# Fitting a nanobody to a sugar epimerase

The starting design was a 119-residue nanobody set against strands and neighboring loops of dTDP-4-dehydrorhamnose 3,5-epimerase from Actinomycetota. All structures and binding outcomes here were predicted, never measured.

Target: MDIHETSLHGVKLIEPTPIPDERGWFLRVFTADAYAQAGIDHTRFVQENQSRSRRGTVRGLHTRSQLSEAKLVRCARGEVFDVVVDLRPWSPTFLRWERFILDDDRHHQVFIPPGCAHGFQAVSDPADVCYRVDAYYDPALDVALAWDDPDLGVPWPLPDPILSERDQGAPSLKEILPRLTDWFGDSPP

Starting nanobody: QVQLAETGGGLVQPGGARTLSCAASESLYEFIRMGWYRQAPGKPRELVAEIILKRYRNYGDSLKGRFTISRDNAANTVNLQMNNLAPEDTALYYCNAEPTQNGDVYDYWGQGTQVTVSS

Computed backbone of the complex, before any changes:
């Protein structure tokens, strides 16, 4: 298992190594030693979620209105176009975003520190996304950011996405921008 | 800088077949979308086929069934199999790739390869 820095400050790419044989392959999906060496506090993860989405579904962009909730994201079945947006005002990569191809072939995972927005589009039918979080769901802190925000310009690979009402009606980056210092602070924790 | 190199063009008899290949200078995992466009004389450039990520394939109108796009990650190539070619398929065929890199997204284009279907 190899763990790399990405273009976004503190966002990490995780490349597991499958062990193949004549029956298929074996994969260590979650391994404490590798995460600890990369500065990921694996002991904090308290919940793992799984979703299944039809092709074209966009889920996101989602964040928490508090500097909490790291995520560890992978695609267990199919393939997704995954997006992370850095919303931390103190970050050297503030307001940058990065895209990742997550699939059931290379098995890449993304570690997302608190203070980022996350979303994906399912390109396969179905696509299963699994993710671990280090904070329980709190609806008072749950925030959506517009998937089609014109200032971000995320190039979602498929047109006419399937969206929840919440994601369709999400605020723009310009609308949440004045709140980001209140949510995430003006200096590193 | 990404380079895209098309091969496989040439003269083909009506009803014939041809495979175009596009070799990328980087891993295909660096692209969210790769595909083929074509431009016949006096006509706008049009989508022939594209592959999004590894598995989702999209074809231009009426080309599905005759044309098949595939990708070979080991060879870093995207291939277009064209069957039952007709004179209206005569065009300059271009490889196109959209990178995964954020904030600076722009398409890469090959120089094109000519396919000419004689009568």
């Amino acid at each position: 298992m190899d763990i790399h820095e990405t273009s976004l400050h503190g966002v990490k790419l995780i490349e597991p190594t499958p062990i193949p044989d004549e029956r298929g392959w074996f994969l260590r999906v979650f391994t404490a030693d590798a995460y600890a060496q990369a500065g990921i506090d694996h002991t904090r993860f308290v919940q793992e979620n799984q979703s299944r989405s039809r092709r074209g579904t966009v889920r996101g962009l989602h964040t928490r209105s508090q500097l909490s909730e790291a995520k560890l994201v992978r695609c267990a079945r199919g393939e997704v176009f995954d997006v992370v947006v850095d919303l931390r005002p103190w970050s050297p990569t503030f307001l940058r975003w990065e895209r990742f191809i997550l699939d059931d072939d290379r098995h890449h995972q993304v570690f997302i520190p608190p203070g980022c927005a996350h979303g994906f589009q399912a390109v396969s039918d179905p696509a299963d996304v699994c993710y671990r979080v280090d904070a329980y769901y709190d609806p008072a802190l749950d925030v959506a950011l517009a998937w089609d925000d014109p200032d971000l310009g995320v190039p979602w690979p498929l047109p006419d996405p399937i969206l929840s009402e919440r994601d369709q009606g999400a605020p723009s980056l310009k609308e949440i921008l004045p709140r980001l210092t209140d949510w995430f602070g003006d200096s590193p924790p | 800088q990404v380079q895209l190199a098309e091969t496989g063009g040439g003269l083909v008899q009506p009803g014939g077949a041809r495979t175009l290949s596009c070799a990328a200078s980087e891993s295909l995992y660096e692209f969210i979308r790769m595909g083929w466009y074509r431009q016949a004389p006096g006509k706008p450039r049009e989508l022939v086929a594209e592959i999004i990520l590894k598995r989702y394939r999209n074809y231009g109108d009426s080309l599905k069934g005759r044309f098949t796009i595939s990708r070979d990650n080991a060879a870093n190539t995207v291939n277009l199999q064209m069957n039952n070619l007709a004179p209206e398929d005569t065009a300059l065929y271009y490889c196109n790739a959209e990178p995964t890199q954020n904030g600076d997204v722009y398409d890469y284009w090959g120089q094109g390869t000519q396919v000419t279907v004689s009568s």

Numbering runs sequentially along each chain. The nanobody's CDR1 loop reached target F81 and R106, CDR2 lay across E79, I101 and V123, and CDR3 hydrogen-bonded to W97 and R99. Each candidate was compared with the template, the best design so far.

## Candidate 1

The mutation was G to Q at position 103, where glycine had no stable contact. The nanobody was predicted to bind about as before, so the template stayed. Glutamine hydrogen-bonded to the backbone of target W97, apparently to little benefit.

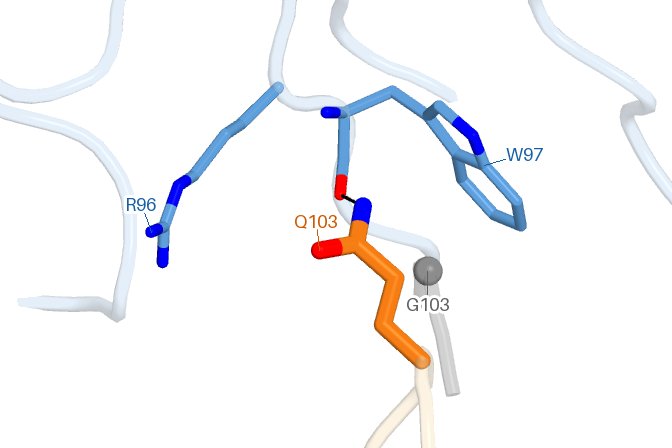
G to Q at position 103, with the old residue gray, the new orange, and target R96 and W97 blue. Throughout, dashed lines are the polar contacts of just the one model drawn; only those that persist from model to model count as bonds in the text.

## Candidate 2

L to S at position 53 came with P to A at 99. Leucine had nestled among target E79, V80, F81, I101 and V123, while proline's backbone bonded to R99. Predicted binding deteriorated. No reliable placement emerged, perhaps because serine could not fill that largely hydrophobic patch.

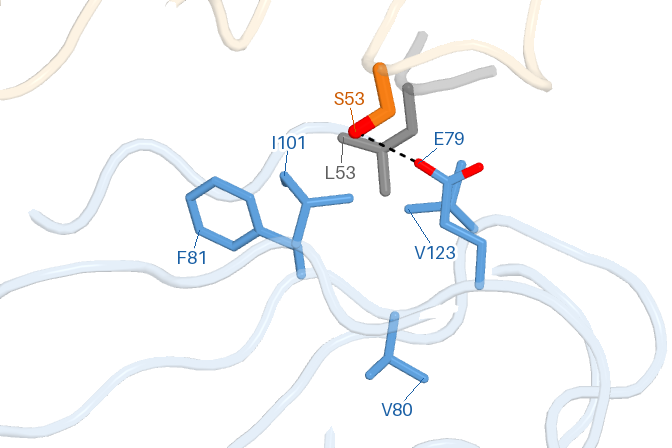
L to S at position 53, with target F81, I101 and V123.

## Candidate 3

G to F at position 103 accompanied V to Y at 105, where valine had grazed target W97, R99 and P155. Computed affinity turned out lower. The pose was uncertain; two aromatic rings may have crowded this edge.

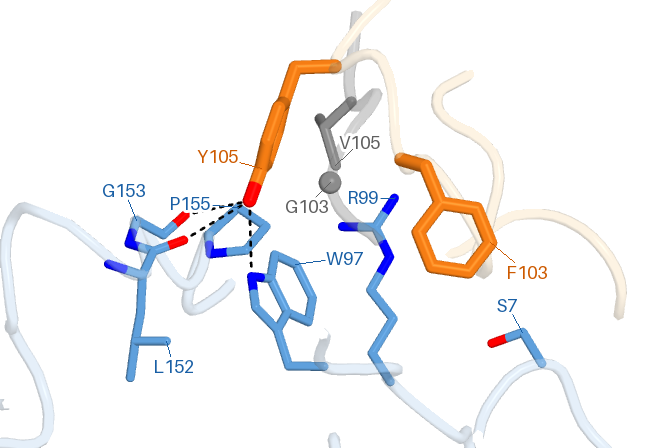
G to F at position 103 and V to Y at 105, near target W97 and P155.

## Candidate 4

R to Y at position 55 joined T to Y at 100. Arginine had salt-bridged target D104, and threonine had touched R99. The predicted verdict: a far worse binder. New contacts were unresolved, but lost charge or added bulk could have been responsible.

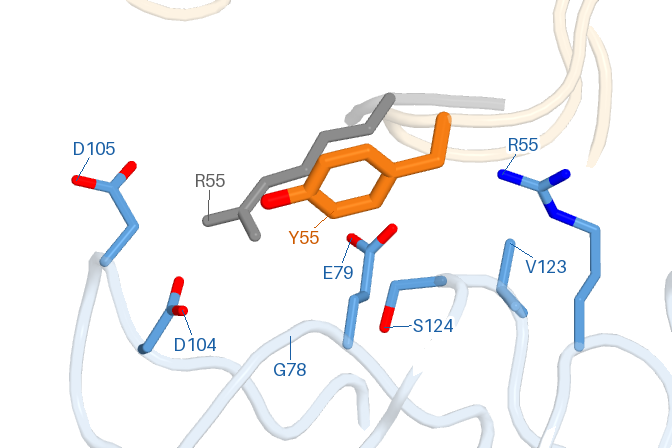
R to Y at position 55, with target E79 and D104.

## Candidate 5

K to A at position 54 replaced a lysine that paired with target D105 and bonded through its backbone to E79. The mutation seemed favorable to predicted binding, and this became the template.

Alanine kept the backbone bond. Binder E30 gained a salt bridge to target R99, binder P99 lost its bond there, and binder I32 reached target P155 and P157. The smaller side chain may have let the loops settle differently.

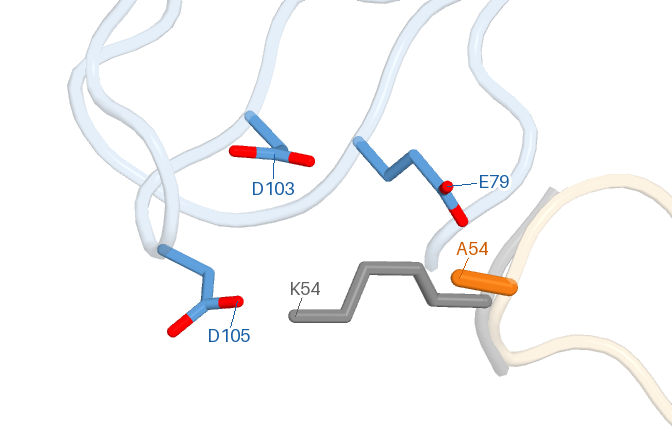
K to A at position 54, with target E79 and D105.

## Candidate 6

This combined Y to W at position 29, E to M at 30 and L to F at 53. The originals had met target R106, R99 and the hydrophobic patch, respectively. The modelled nanobody bound far less readily. It had no dependable pose, possibly reflecting oversized rings or the lost salt bridge.

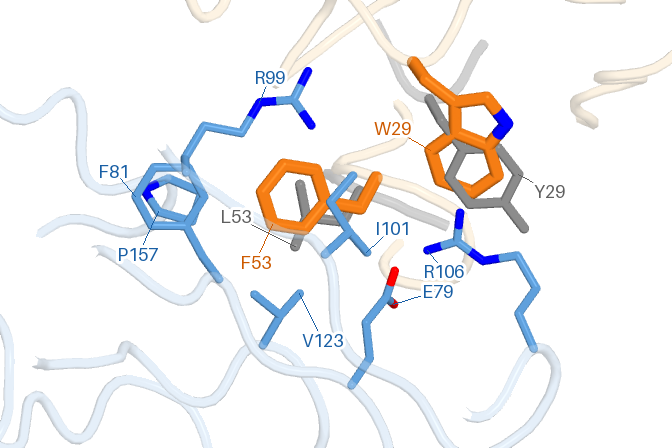
L to F at position 53 and Y to W at 29, with target I101 and R106.

## Candidate 7

L to N at position 53, A to P at 54 and Y to R at 56 changed residues touching the target's hydrophobic patch, E79 and L158. Predicted binding deteriorated sharply, leaving no trustworthy pose. Proline cannot donate a backbone hydrogen bond, and arginine might have repelled target R55.

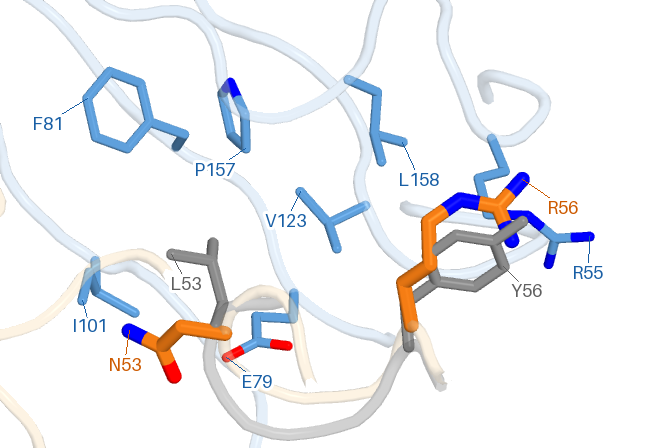
L to N at position 53 and Y to R at 56, overlaid on the earlier pose near target R55 and V123.

## Candidate 8

I to P at position 32 replaced a side chain resting against target P155 and P157. Computed affinity was far lower. The placement was unreliable; proline may have distorted CDR1.

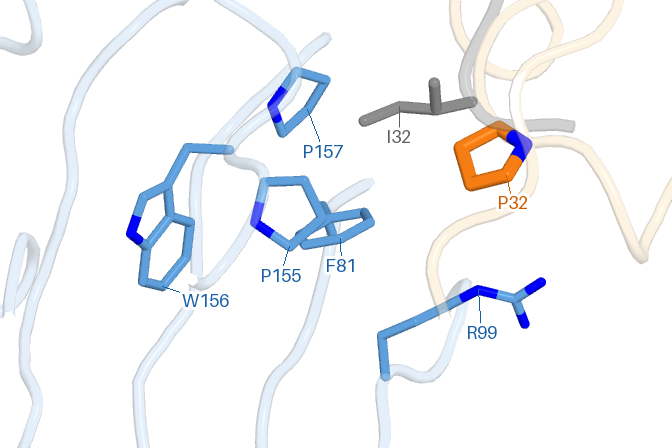
I to P at position 32, with target P155 and P157.

## Candidate 9

Y to D at position 29 replaced a ring lying against target R106. The prediction read as a much worse binder, with no convincing pose. Although aspartate can pair with arginine, tyrosine's broad surface probably mattered more.

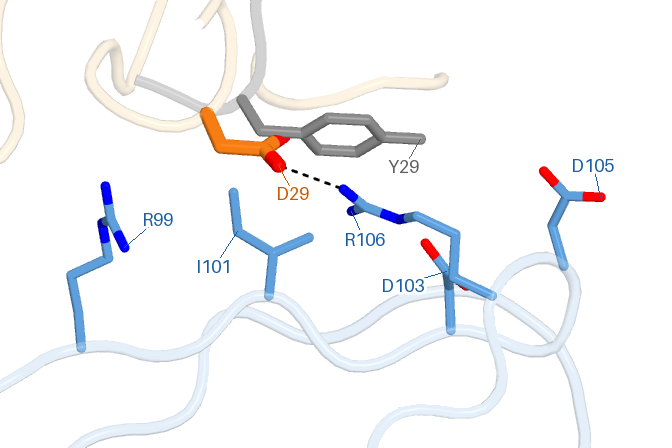
Y to D at position 29, with target D105 and R106.

## Candidate 10

The mutations were E to Q at position 30, P to S at 99 and T to N at 100. Glutamate and threonine had engaged target R99; proline had no lasting partner. Together they appeared favorable to predicted binding and entered the template.

Binder Q30 and N100 bonded through their backbones to target R99, and N100 also touched target P155. Backbone bonding may have compensated for the salt bridge, though no mutation was tested alone.

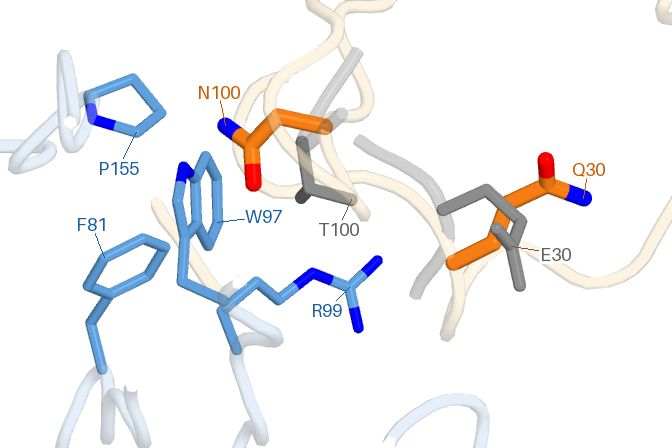
T to N at position 100 and E to Q at 30, with target R99 and P155.

## Candidate 11

R to E at position 55, N to R at 100 and N to G at 102 replaced partners of target D104, R99 and E98, respectively. The nanobody was predicted to bind far less readily. Its contacts were uncertain, but both new charges plausibly faced like charges.

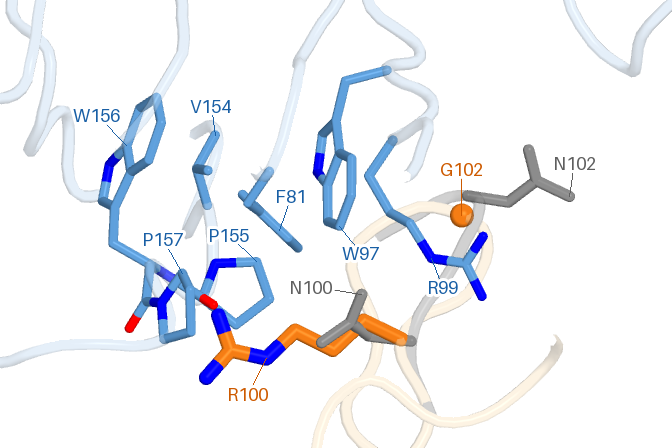
N to R at position 100 and N to G at 102, overlaid on the earlier pose near target W97 and R99.

## Candidate 12

I to V at position 32 accompanied G to Q at 103. Isoleucine had touched target F81, R99 and I101, while glycine brushed W97. Predicted binding improved, and both were carried forward.

Valine retained target F81 and R99, and glutamine bonded to the backbones of L95 and W97. Binder Q101 gained bonds to target E98 and R99. Since glutamine alone had been neutral earlier, the gain may have required valine or the intervening mutations.

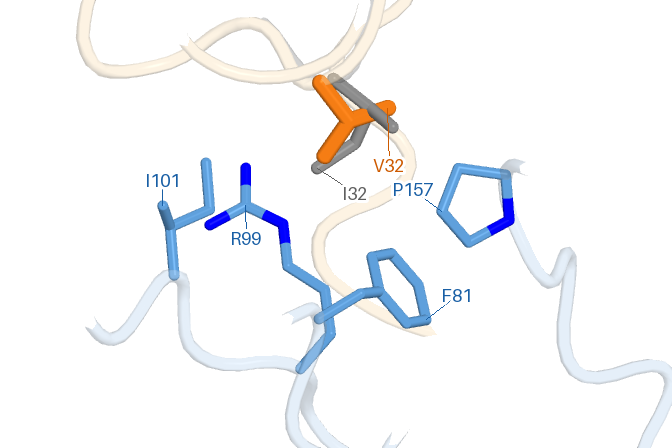
I to V at position 32, with target F81 and R99.

## Candidate 13

F to V at position 31 joined I to L at 52 and L to P at 53. Phenylalanine had skimmed target I101; the others had gathered around V123. Computed affinity came out far lower. The nanobody shifted, with L52 and P53 meeting target I101 and binder V32 leaving target F81. Proline may have reshaped CDR2.

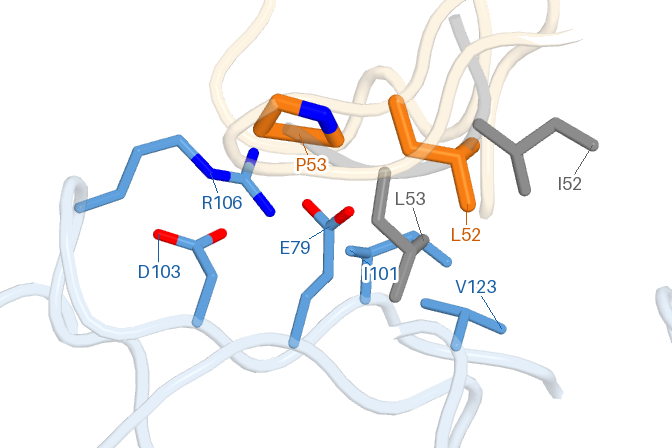
L to P at position 53 and I to L at 52, with the old binder overlaid on the new pose near target I101 and R106.

## Candidate 14

This combined R to A at position 55, Y to H at 56 and D to T at 104. Arginine had paired with target E79 and D104, tyrosine had touched R55, V123 and L158, and aspartate had paired with R96. The predicted result: a much poorer binder. Alanine kept a backbone bond to target E79 and histidine retained R55 and L158, but those salt bridges vanished, a likely cause.

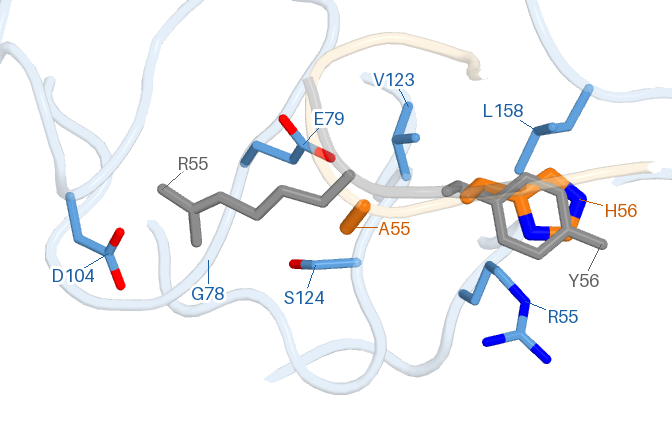
Y to H at position 56 and R to A at 55, with target E79, D104 and L158.

## Candidate 15

Y to F at position 29, V to S at 32 and R to I at 55 replaced partners of target R106, F81 and D104, respectively. The set seemed strongly unfavorable to predicted binding. No clear pose emerged; losing arginine's charge or valine's packing could explain it.

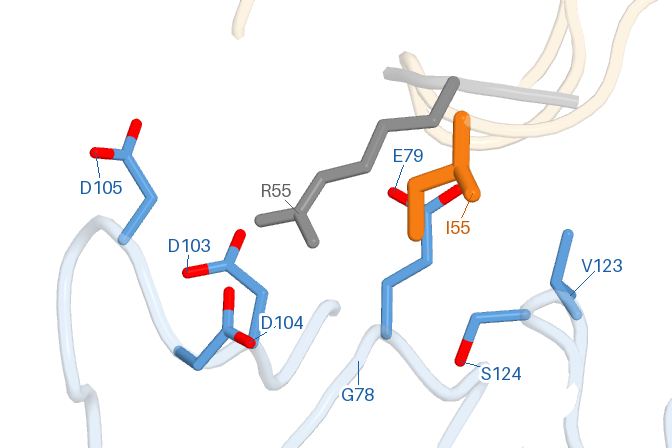
R to I at position 55, overlaid on the earlier pose near target E79 and D104.

## What the target favored

Candidate 12 was the best design, with a confidently modelled interface and far better predicted binding than the start. It carried Q30, V32, A54, S99, N100 and Q103.

Final nanobody: QVQLAETGGGLVQPGGARTLSCAASESLYQFVRMGWYRQAPGKPRELVAEIILARYRNYGDSLKGRFTISRDNAANTVNLQMNNLAPEDTALYYCNAESNQNQDVYDYWGQGTQVTVSS

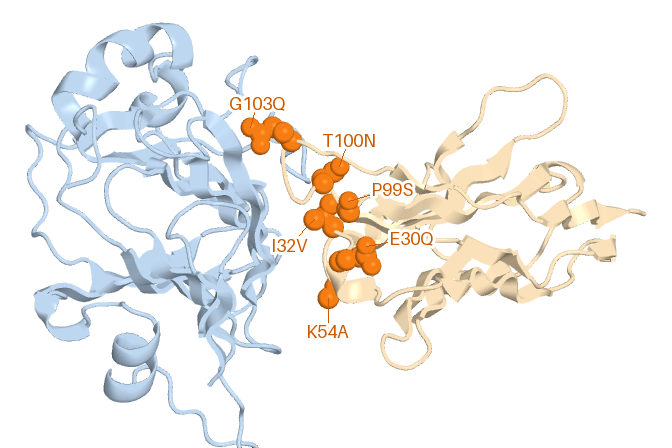
The final complex, with the target pale blue, the binder pale orange and mutated side chains as orange spheres.

The predictions favored aliphatic side chains at binder positions 32, 52 and 53 against target F81, I101 and V123, flanked by tyrosines at binder 29 and 56. They favored arginine at 55 facing target E79 and D104, aspartate at 104 facing target R96, and a small alanine at 54. Neutral polar residues at 30, 99–101 and 103 suited the target's L95–R99 strand, where many bonds involved backbone atoms.

They disfavored proline at binder 32 and aspartate at 29. With less certainty, because these came in combinations, they also argued against prolines in CDR2, bulky additions to CDR3, and replacing binder L53 or R55.